# Mutations in an antibody Fv modelled against ribosome-binding factor A

The target is ribosome-binding factor A from a Chloroflexota bacterium, a member of a protein family that assists maturation of the small ribosomal subunit. The site is mainly helical, with an adjoining loop and a small part of the β-sheet, and it mixes acidic, basic and nonpolar side chains.

Target sequence: MTRRIESIEDNIQRTLAEILPRRVKDPRVKDALYTITDVDVAKDLSSAKVFVTVQGGKETEELVMLGLRQASGYLRRELGKELRLRRIPRLEFIEDTSFDEADRLTKLLRDLW

Starting Fv: VH: EVQLVESGGGLVQPGGSLRLSCAASGFNFIYSAMHWVRQAPGKGLEWVGLIIPKTYQAIYDPKFQDRATISADNSKNTAYLQMNSLRAEDTAVYYCAREEYPYLKYWGQGTLVTVSS VL: DIQMTQSPSSLSASVGDRVTITCRASRDIDDLLNWYQQKPGKAPKVLIYYADNLAEGVPSRFSGSGSGTDYTLTISSLQPEDFATYYCLQTKSLSGTFGQGTKVEIK

Folding the sequences together gives this model.
């Protein structure tokens, strides 16, 4: 992966994290706790895989992922307003389950409050 | 090209049951939300409910919750609306619709259900 | 749940007139309100989303405004093809609610 692609990935990740809470009002997404953990952009900029971890259990995760997937076309258009790229990639939202065990411990500590 | 085709409408006697189908194509059905909306002749639109095919979770307007079942068959890319204990006031055109955030962008042609003896 | 009251139920207007239709929600819906147009024998078509955003391909004579509980659809210069019934839909709750509809008739 070139440094240029890594820079584009970082820009997309940061921009999505900024625009999602401000521009997506869907209750399935707006009222949830989620984090974009990684973005993987195809070399030709045709597509981007957006990895997301969701707090609050499996049912909450499914609603958030549905909301994000339903909003993927809208979010792509909003990205195009913010980024000056040759091509704005199509967004594919993917559940990131790699932090489930560490996140379970963190959630337990927060829920005791 | 997104397409939604409703079927299964027709004449039904009061107290009867009916299952409507919404055959979908041109999008990833499993990662969608499929809505049912009805309209009695000369009346307004009435939201019935939705199905989330990935989880088979359904959400209903409380008015229909005790006698409607919304389901999906992911192998056929098809959503269903089962209505029981039908009454004359259930006579309506029934639409299925697909969300494309932030609105219901794609609608089928509708299927007419007539409840009369 | 959230009730939507739409007014007027019908109106008659001439080509070129400014037409205003309102929806009131039973509680704050945070601009999560869409406007639909339906012509006889056809499925509804979206005009406005998030209270004031014009949907793709919709003529600019249509506009939306409002916030909180009170929302308005305006047609700035009514055209013959605007003869239709108009509905608002709230999407604040997972169980959406339509207004009763407003039939617009051309004189």
């Amino acid at each position: 992966m070139t440094r240029r692609i890594e820079s584009i990935e970082d820009n997309i990740q940061r921009t999505l994290a900024e625009i999602l809470p401000r521009r997506v009002k869907d209750p399935r997404v707006k009222d949830a706790l989620y984090t974009i953990t990684d973005v993987d952009v195809a070399k030709d900029l045709s597509s981007a895989k957006v990895f997301v971890t969701v707090q609050g259990g499996k049912e909450t995760e499914e609603l958030v992922m549905l909301g994000l997937r339903q909003a993927s076309g809208y979010l792509r258009r909003e990205l195009g307003k913010e980024l000056r790229l040759r091509r704005i990639p199509r967004l594919e939202f993917i559940e990131d389950t790699s932090f489930d065990e560490a996140d379970r411990l963190t959630k337990l500590l927060r829920d005791l409050w | 090209e997104v397409q939604l085709v409703e079927s299964g409408g027709g004449l039904v006697q009061p107290g009867g049951s009916l299952r409507l189908s919404c055959a979908a194509s041109g999008f990833n059905f499993i990662y969608s939300a499929m809505h049912w909306v009805r309209q009695a002749p000369g009346k307004g639109l009435e939201w019935v409910g939705l199905i989330i095919p990935k989880t088979y979770q359904a959400i209903y307007d409380p008015k229909f919750q005790d006698r409607a079942t919304i389901s999906a068959d992911n192998s056929k890319n098809t959503a269903y609306l089962q209505m029981n204990s039908l009454r004359a006031e259930d006579t309506a055109v029934y639409y299925c619709a697909r969300e494309e955030y932030p609105y219901l962008k794609y609608w089928g042609q509708g299927t007419l259900v007539t409840v009369s003896s | 749940d959230i009730q939507m009251t739409q007014s007027p139920s019908s109106l008659s207007a001439s080509v070129g007139d400014r037409v205003t239709i309102t929806c009131r929600a039973s509680r704050d819906i945070d601009d999560l309100l869409n406007w639909y147009q339906q012509k006889p024998g056809k499925a509804p078509k979206v005009l406005i989303y998030y209270a004031d955003n014009l949907a793709e391909g919709v003529p600019s004579r249509f506009s939306g405004s409002g916030s909180g509980t009170d929302y308005t659809l305006t047609i700035s210069s009514l055209q013959p093809e605007d003869f239709a019934t108009y509905y608002c839909l709230q999407t604040k709750s997972l169980s959406g609610t339509f207004g009763q509809g407003t039939k617009v008739e051309i004189k």

Binder residues are labelled HC (heavy chain) or LC (light chain) and numbered sequentially along each chain, not by an antibody scheme. All structures and binding effects are computed, and however plausible, they remain unmeasured predictions. Each design is compared with the working design, the best up to that point, which is initially the starting Fv.

## 1. HC Tyr31 and LC Tyr49

The main finding for glutamate in place of HC Tyr31, with histidine in place of LC Tyr49, is a weaker predicted interaction. HC Tyr31, in CDR-H1, packs against target Arg69 and forms a backbone hydrogen bond to Gln70, while the framework residue LC Tyr49 only grazes target Tyr74. The variant cannot be placed reliably. Losing the ring against Arg69 may matter, but the mutations are not tested separately, and neither is kept.

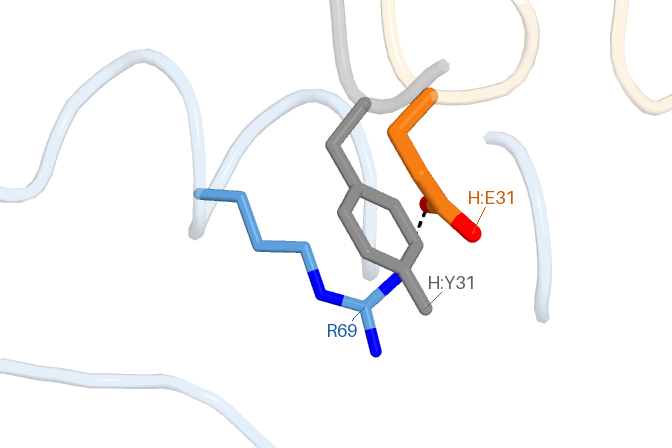
Glutamate in place of HC Tyr31 near target Arg69, with the old side chain gray, the new one orange and target residues blue. Throughout, dashed lines are the polar contacts of just the one model drawn; the discussion ignores those that don't recur across predictions.

## 2. LC Leu32

The likely reading of phenylalanine in place of LC Leu32 is a loss in predicted affinity. This CDR-L1 leucine rests against target Lys25, and the variant's binding mode is uncertain. A larger, rigid ring may fit poorly against the target loop, so leucine stays.

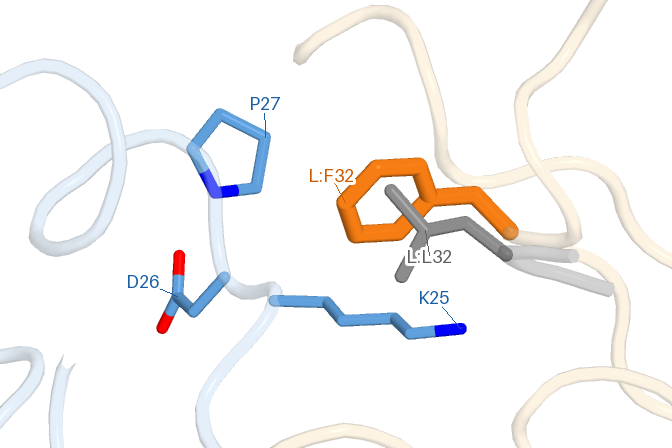
Phenylalanine in place of LC Leu32, overlaid on the earlier pose beside target Lys25, Asp26 and Pro27.

## 3. HC Lys54 and Thr55

Serine in place of HC Lys54, with isoleucine in place of HC Thr55, appears to impair predicted binding. Both original CDR-H2 residues pack against target Glu62. The lysine also forms salt bridges with Glu62 and Glu95, despite lying near the like-charged Arg69. No dependable pose emerges for the variant. Removing a charge and adding a nonpolar group plausibly suits this acidic patch poorly, and the pair is dropped.

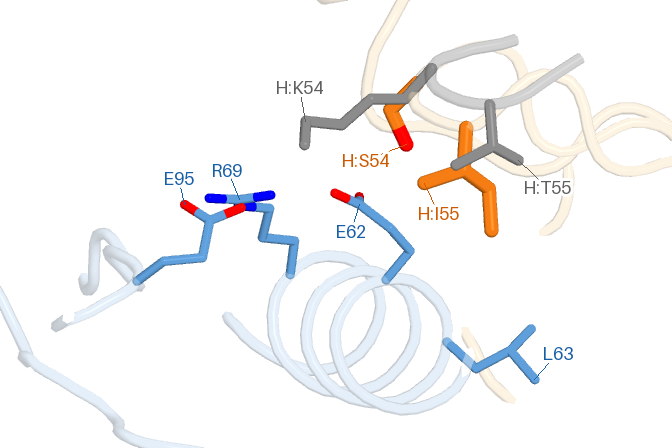
Serine and isoleucine in place of HC Lys54 and Thr55, overlaid on the earlier pose near target Glu62, Leu63, Arg69 and Glu95.

## 4. HC Pro102

Glutamine in place of HC Pro102 roughly ties with the working design in predicted binding. The CDR-H3 proline makes no lasting contact, whereas glutamine packs against and hydrogen-bonds to target Asp26, and LC Leu32 reaches target Pro27. However, HC Tyr101 loses its packing on target Val24 and its hydrogen bonds to the Lys25 and Asp26 backbone. Gains and losses seem to cancel, and proline is retained.

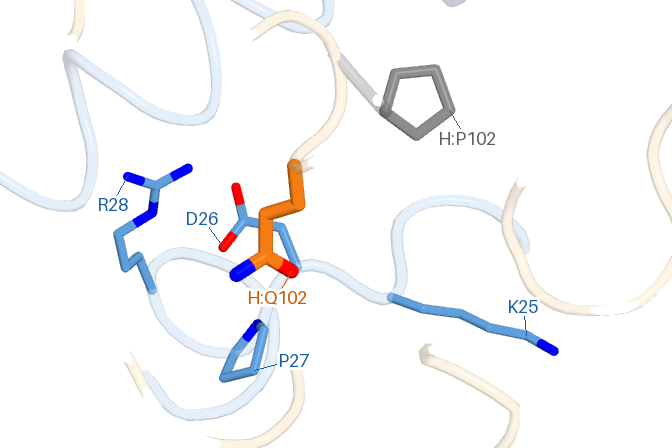
Glutamine in place of HC Pro102 near target Lys25 through Arg28, with the old binder overlaid on the new pose.

## 5. LC Lys92 and Gly96

For arginine in place of LC Lys92, with tryptophan in place of LC Gly96, the predicted affinity shows a large improvement. Either residue at position 92 only brushes target Pro27, and neither at 96 holds a target contact. Elsewhere, HC Glu99 gains packing against target Gln70, while LC Leu94 leaves target Arg28.

These small changes do not explain the gain. Tryptophan might brace CDR-L3 against the heavy chain, but neither mutation can be credited alone. Both enter the working design.

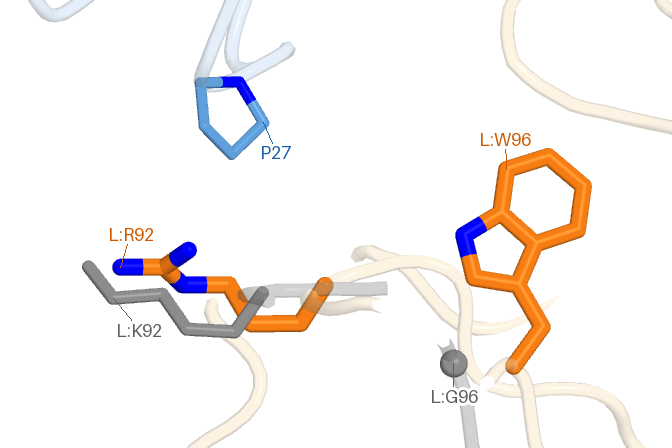
Arginine and tryptophan in place of LC Lys92 and Gly96, shown with target Pro27.

## 6. LC Tyr50

With valine in place of LC Tyr50, the binder is expected to lose much affinity. The CDR-L2 tyrosine lies against target Lys25, and the variant has no well-defined placement. A short, branched side chain probably cannot replace the broad face that a ring offers the lysine. Tyrosine stays.

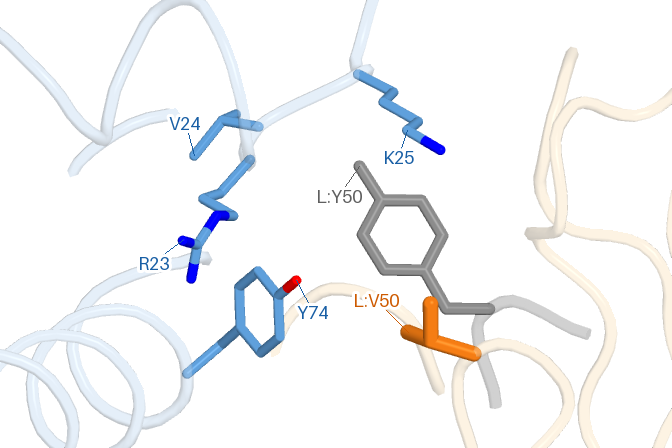
Valine in place of LC Tyr50 near target Arg23, Val24, Lys25 and Tyr74.

## 7. HC Ser32 and LC Arg92

The main finding for threonine in place of HC Ser32, with tyrosine in place of LC Arg92, is a weaker modelled interaction. Threonine keeps the serine's faint contact with target Leu66 and adds one with Gln70, while tyrosine loses the arginine's light touch on Pro27.

More changes elsewhere. LC Asn53 hydrogen-bonds to target Lys81 and LC Leu94 meets Pro27, but HC Lys105 approaches the like-charged target Arg77. HC Ala33 loses target Leu66, LC Tyr50 loses Lys25, and the LC Asp30 salt bridge to target Lys30 breaks. This suggests an unfavorable shift of the whole Fv, and neither mutation is kept.

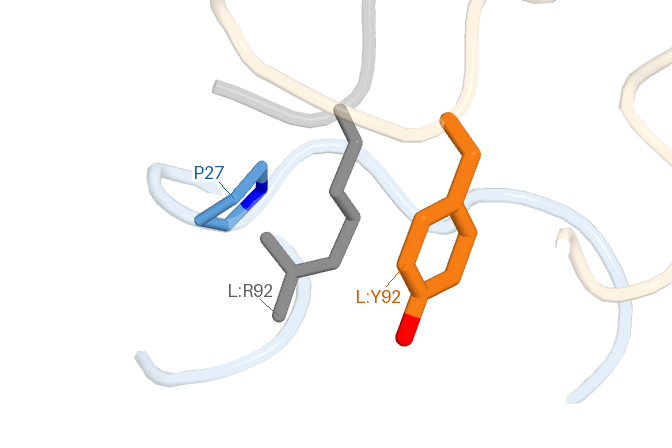
Tyrosine in place of LC Arg92, shown with target Pro27.

## 8. LC Tyr50

The likely reading of arginine in place of LC Tyr50 is a large loss in predicted affinity. Tyrosine packs against target Lys25, whereas the variant cannot be positioned with confidence. Arginine offers length but no aromatic ring, and its charge may be repelled by the lysine. It is not adopted.

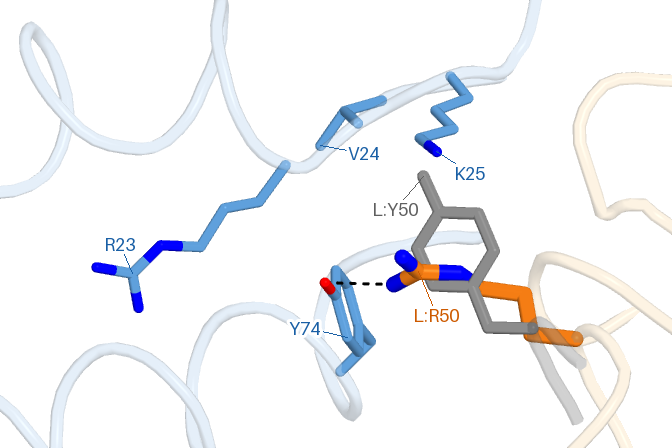
Arginine in place of LC Tyr50 near target Arg23, Val24, Lys25 and Tyr74.

## 9. HC Gln57

Arginine in place of HC Gln57 appears to improve predicted binding. The CDR-H2 glutamine has no persistent contact, but arginine packs against target Glu59 and Glu62 and forms salt bridges with both. HC Tyr31 also gains a hydrogen bond to target Glu92. Two other salt bridges disappear, from HC Lys54 to target Glu95 and from LC Asp30 to target Lys30. A long, positive side chain on this acidic helix apparently outweighs those losses, and arginine joins the working design.

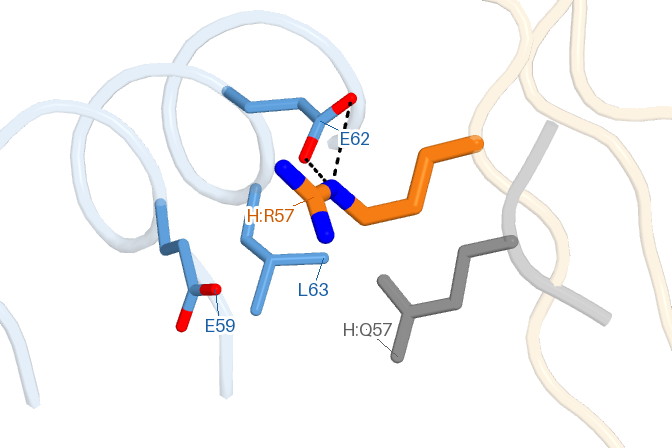
Arginine in place of HC Gln57 near target Glu59, Glu62 and Leu63.

## 10. HC Pro102

Between glycine in place of HC Pro102 and the working design, the predicted advantage lies with the working design. Proline has no stable target contact, and glycine only skims Arg28. HC Tyr101 loses its packing against target Asp26, and HC Arg57 its salt bridge to Glu59. Since glutamine is tolerated here, glycine's unusual flexibility may be the problem, loosening CDR-H3. Proline remains.

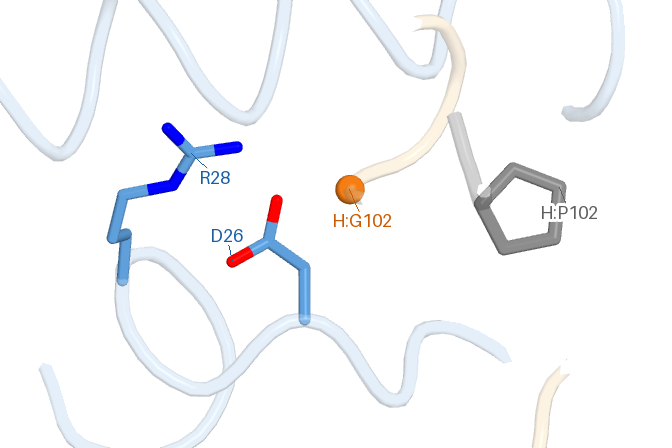
Glycine in place of HC Pro102 near target Asp26 and Arg28, with the old binder overlaid on the new pose.

## 11. HC Thr55

For serine in place of HC Thr55, the predicted affinity shows no real departure from the working design. Threonine packs against target Glu62, and serine hydrogen-bonds to it instead. Either small hydroxyl-bearing residue seems adequate beside this carboxylate, and threonine is kept.

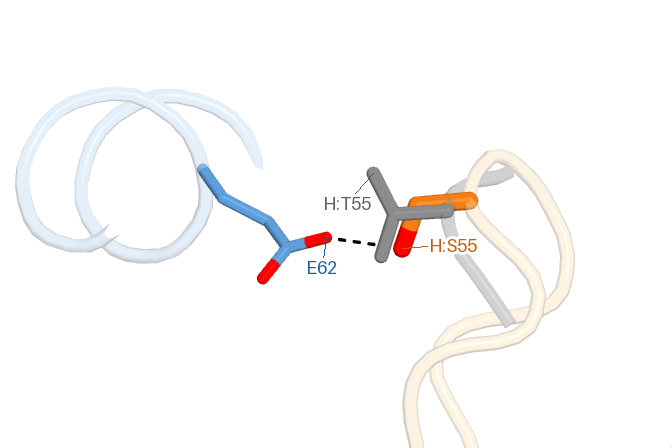
Serine in place of HC Thr55 beside target Glu62.

## 12. LC Ser95

With glutamine in place of LC Ser95, the binder is expected to gain affinity. Neither residue keeps a contact with the target, but the neighboring LC Leu94 now packs against target Leu63. The effect is probably indirect, with CDR-L3 settling so that the two nonpolar side chains meet. Glutamine is carried forward.

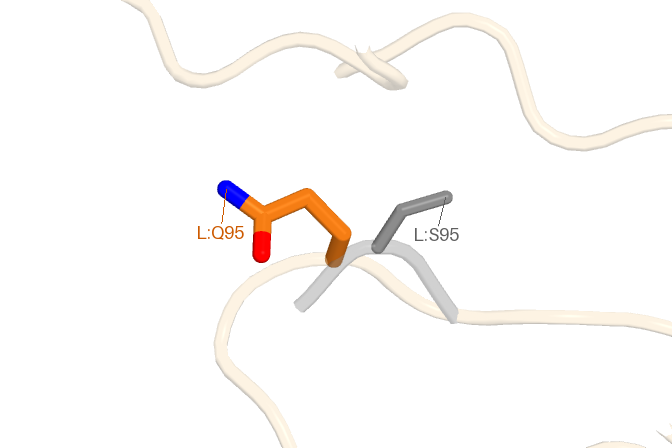
Glutamine in place of LC Ser95, with no target residue close enough to be drawn.

## 13. HC Arg57 and LC Ala51

The main finding for glutamine in place of HC Arg57, with threonine in place of LC Ala51, is a much weaker predicted interaction. In the working design, the arginine packs against target Glu59, whereas glutamine merely grazes Leu63. Position 51, in CDR-L2, makes no lasting contact either way. HC Tyr31 loses its packing and hydrogen bond with target Glu92, and HC Ala33 leaves Gln70. The decline agrees with the benefit of arginine in design 9, though threonine may contribute. Both mutations are discarded.

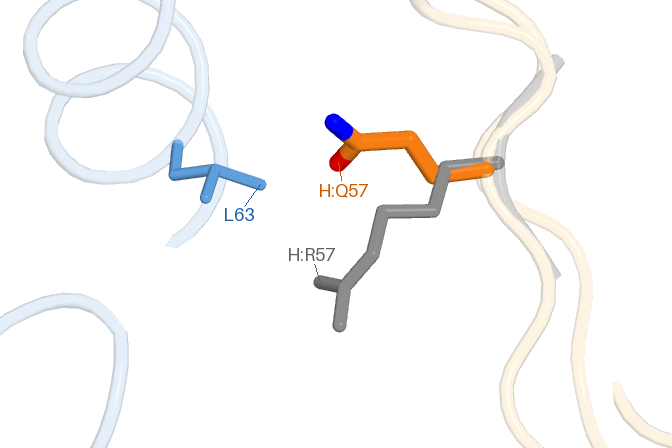
Glutamine in place of HC Arg57 near target Leu63, with the old binder overlaid on the new pose.

## 14. LC Tyr50

The likely reading of histidine in place of LC Tyr50 is no real difference in predicted affinity. Histidine packs against target Lys25 as tyrosine does. Together with the valine and arginine results, this suggests that an aromatic ring matters more than the tyrosine hydroxyl. The working design is unchanged.

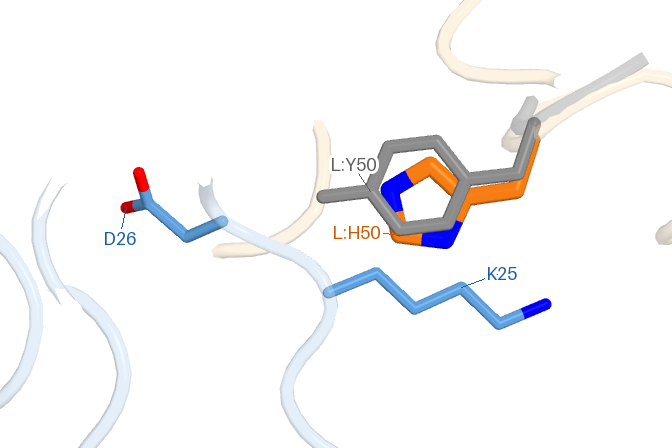
Histidine in place of LC Tyr50 near target Lys25 and Asp26.

## 15. HC Ile59

Proline in place of HC Ile59 appears to impair modelled binding. Isoleucine makes marginal contact with target Leu63, and proline holds none. So small a loss hardly explains the result, and proline may also distort the CDR-H2 backbone. Isoleucine stays.

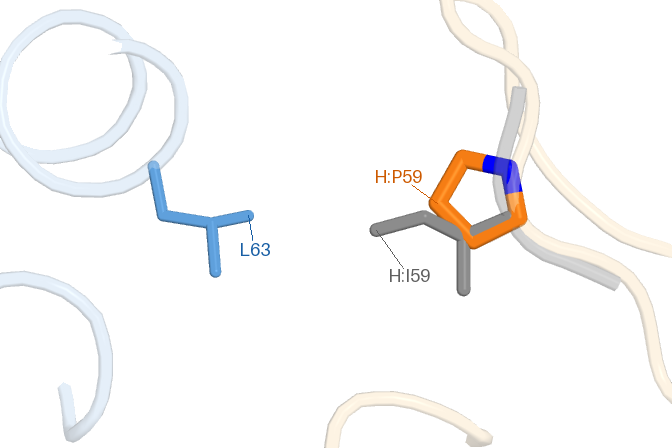
Proline in place of HC Ile59, shown with target Leu63.

## The final design and what the target favors

The best design is design 12, carrying HC Arg57 and LC Arg92, Gln95 and Trp96. Its interface is modelled with confidence, and it is predicted to bind far better than the starting Fv.

Final Fv: VH: EVQLVESGGGLVQPGGSLRLSCAASGFNFIYSAMHWVRQAPGKGLEWVGLIIPKTYRAIYDPKFQDRATISADNSKNTAYLQMNSLRAEDTAVYYCAREEYPYLKYWGQGTLVTVSS VL: DIQMTQSPSSLSASVGDRVTITCRASRDIDDLLNWYQQKPGKAPKVLIYYADNLAEGVPSRFSGSGSGTDYTLTISSLQPEDFATYYCLQTRSLQWTFGQGTKVEIK

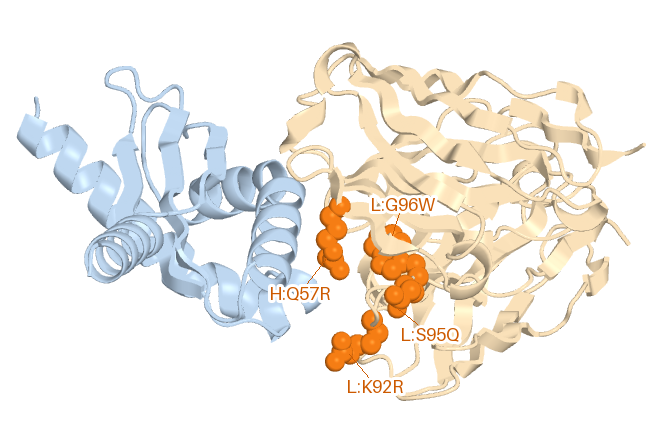
The final complex, with the target pale blue, the binder pale orange and side chains that differ from the start as orange spheres.

The predictions favor an interface centered on HC Tyr101, which packs against target Val24, Asp26, Ala71 and Tyr74 and hydrogen-bonds to the Arg23, Lys25 and Gln70 backbone. HC Tyr31 covers target Arg69 and Glu92. Neither tyrosine is mutated alone, so their importance is inferred from contacts. Target Lys25 favors an aromatic ring at LC 50, either tyrosine or histidine, with leucine at LC 32.

The acidic patch at target Glu59 and Glu62 favors arginine at HC 57 and accepts threonine or serine at HC 55. In the final model, HC Glu99 forms a salt bridge with target Arg28, and LC Arg92 forms one with Asp31. HC Ala33 and Ile52 supply nonpolar packing on target Leu66, as LC Leu94 does on Leu63. LC Gln95 and the Arg92–Trp96 pair are also favored, although positions 95 and 96 make no steady target contact.

The predictions argue against valine or arginine at LC 50, phenylalanine at LC 32, glycine at HC 102, proline at HC 59, and serine at HC 54 combined with isoleucine at HC 55.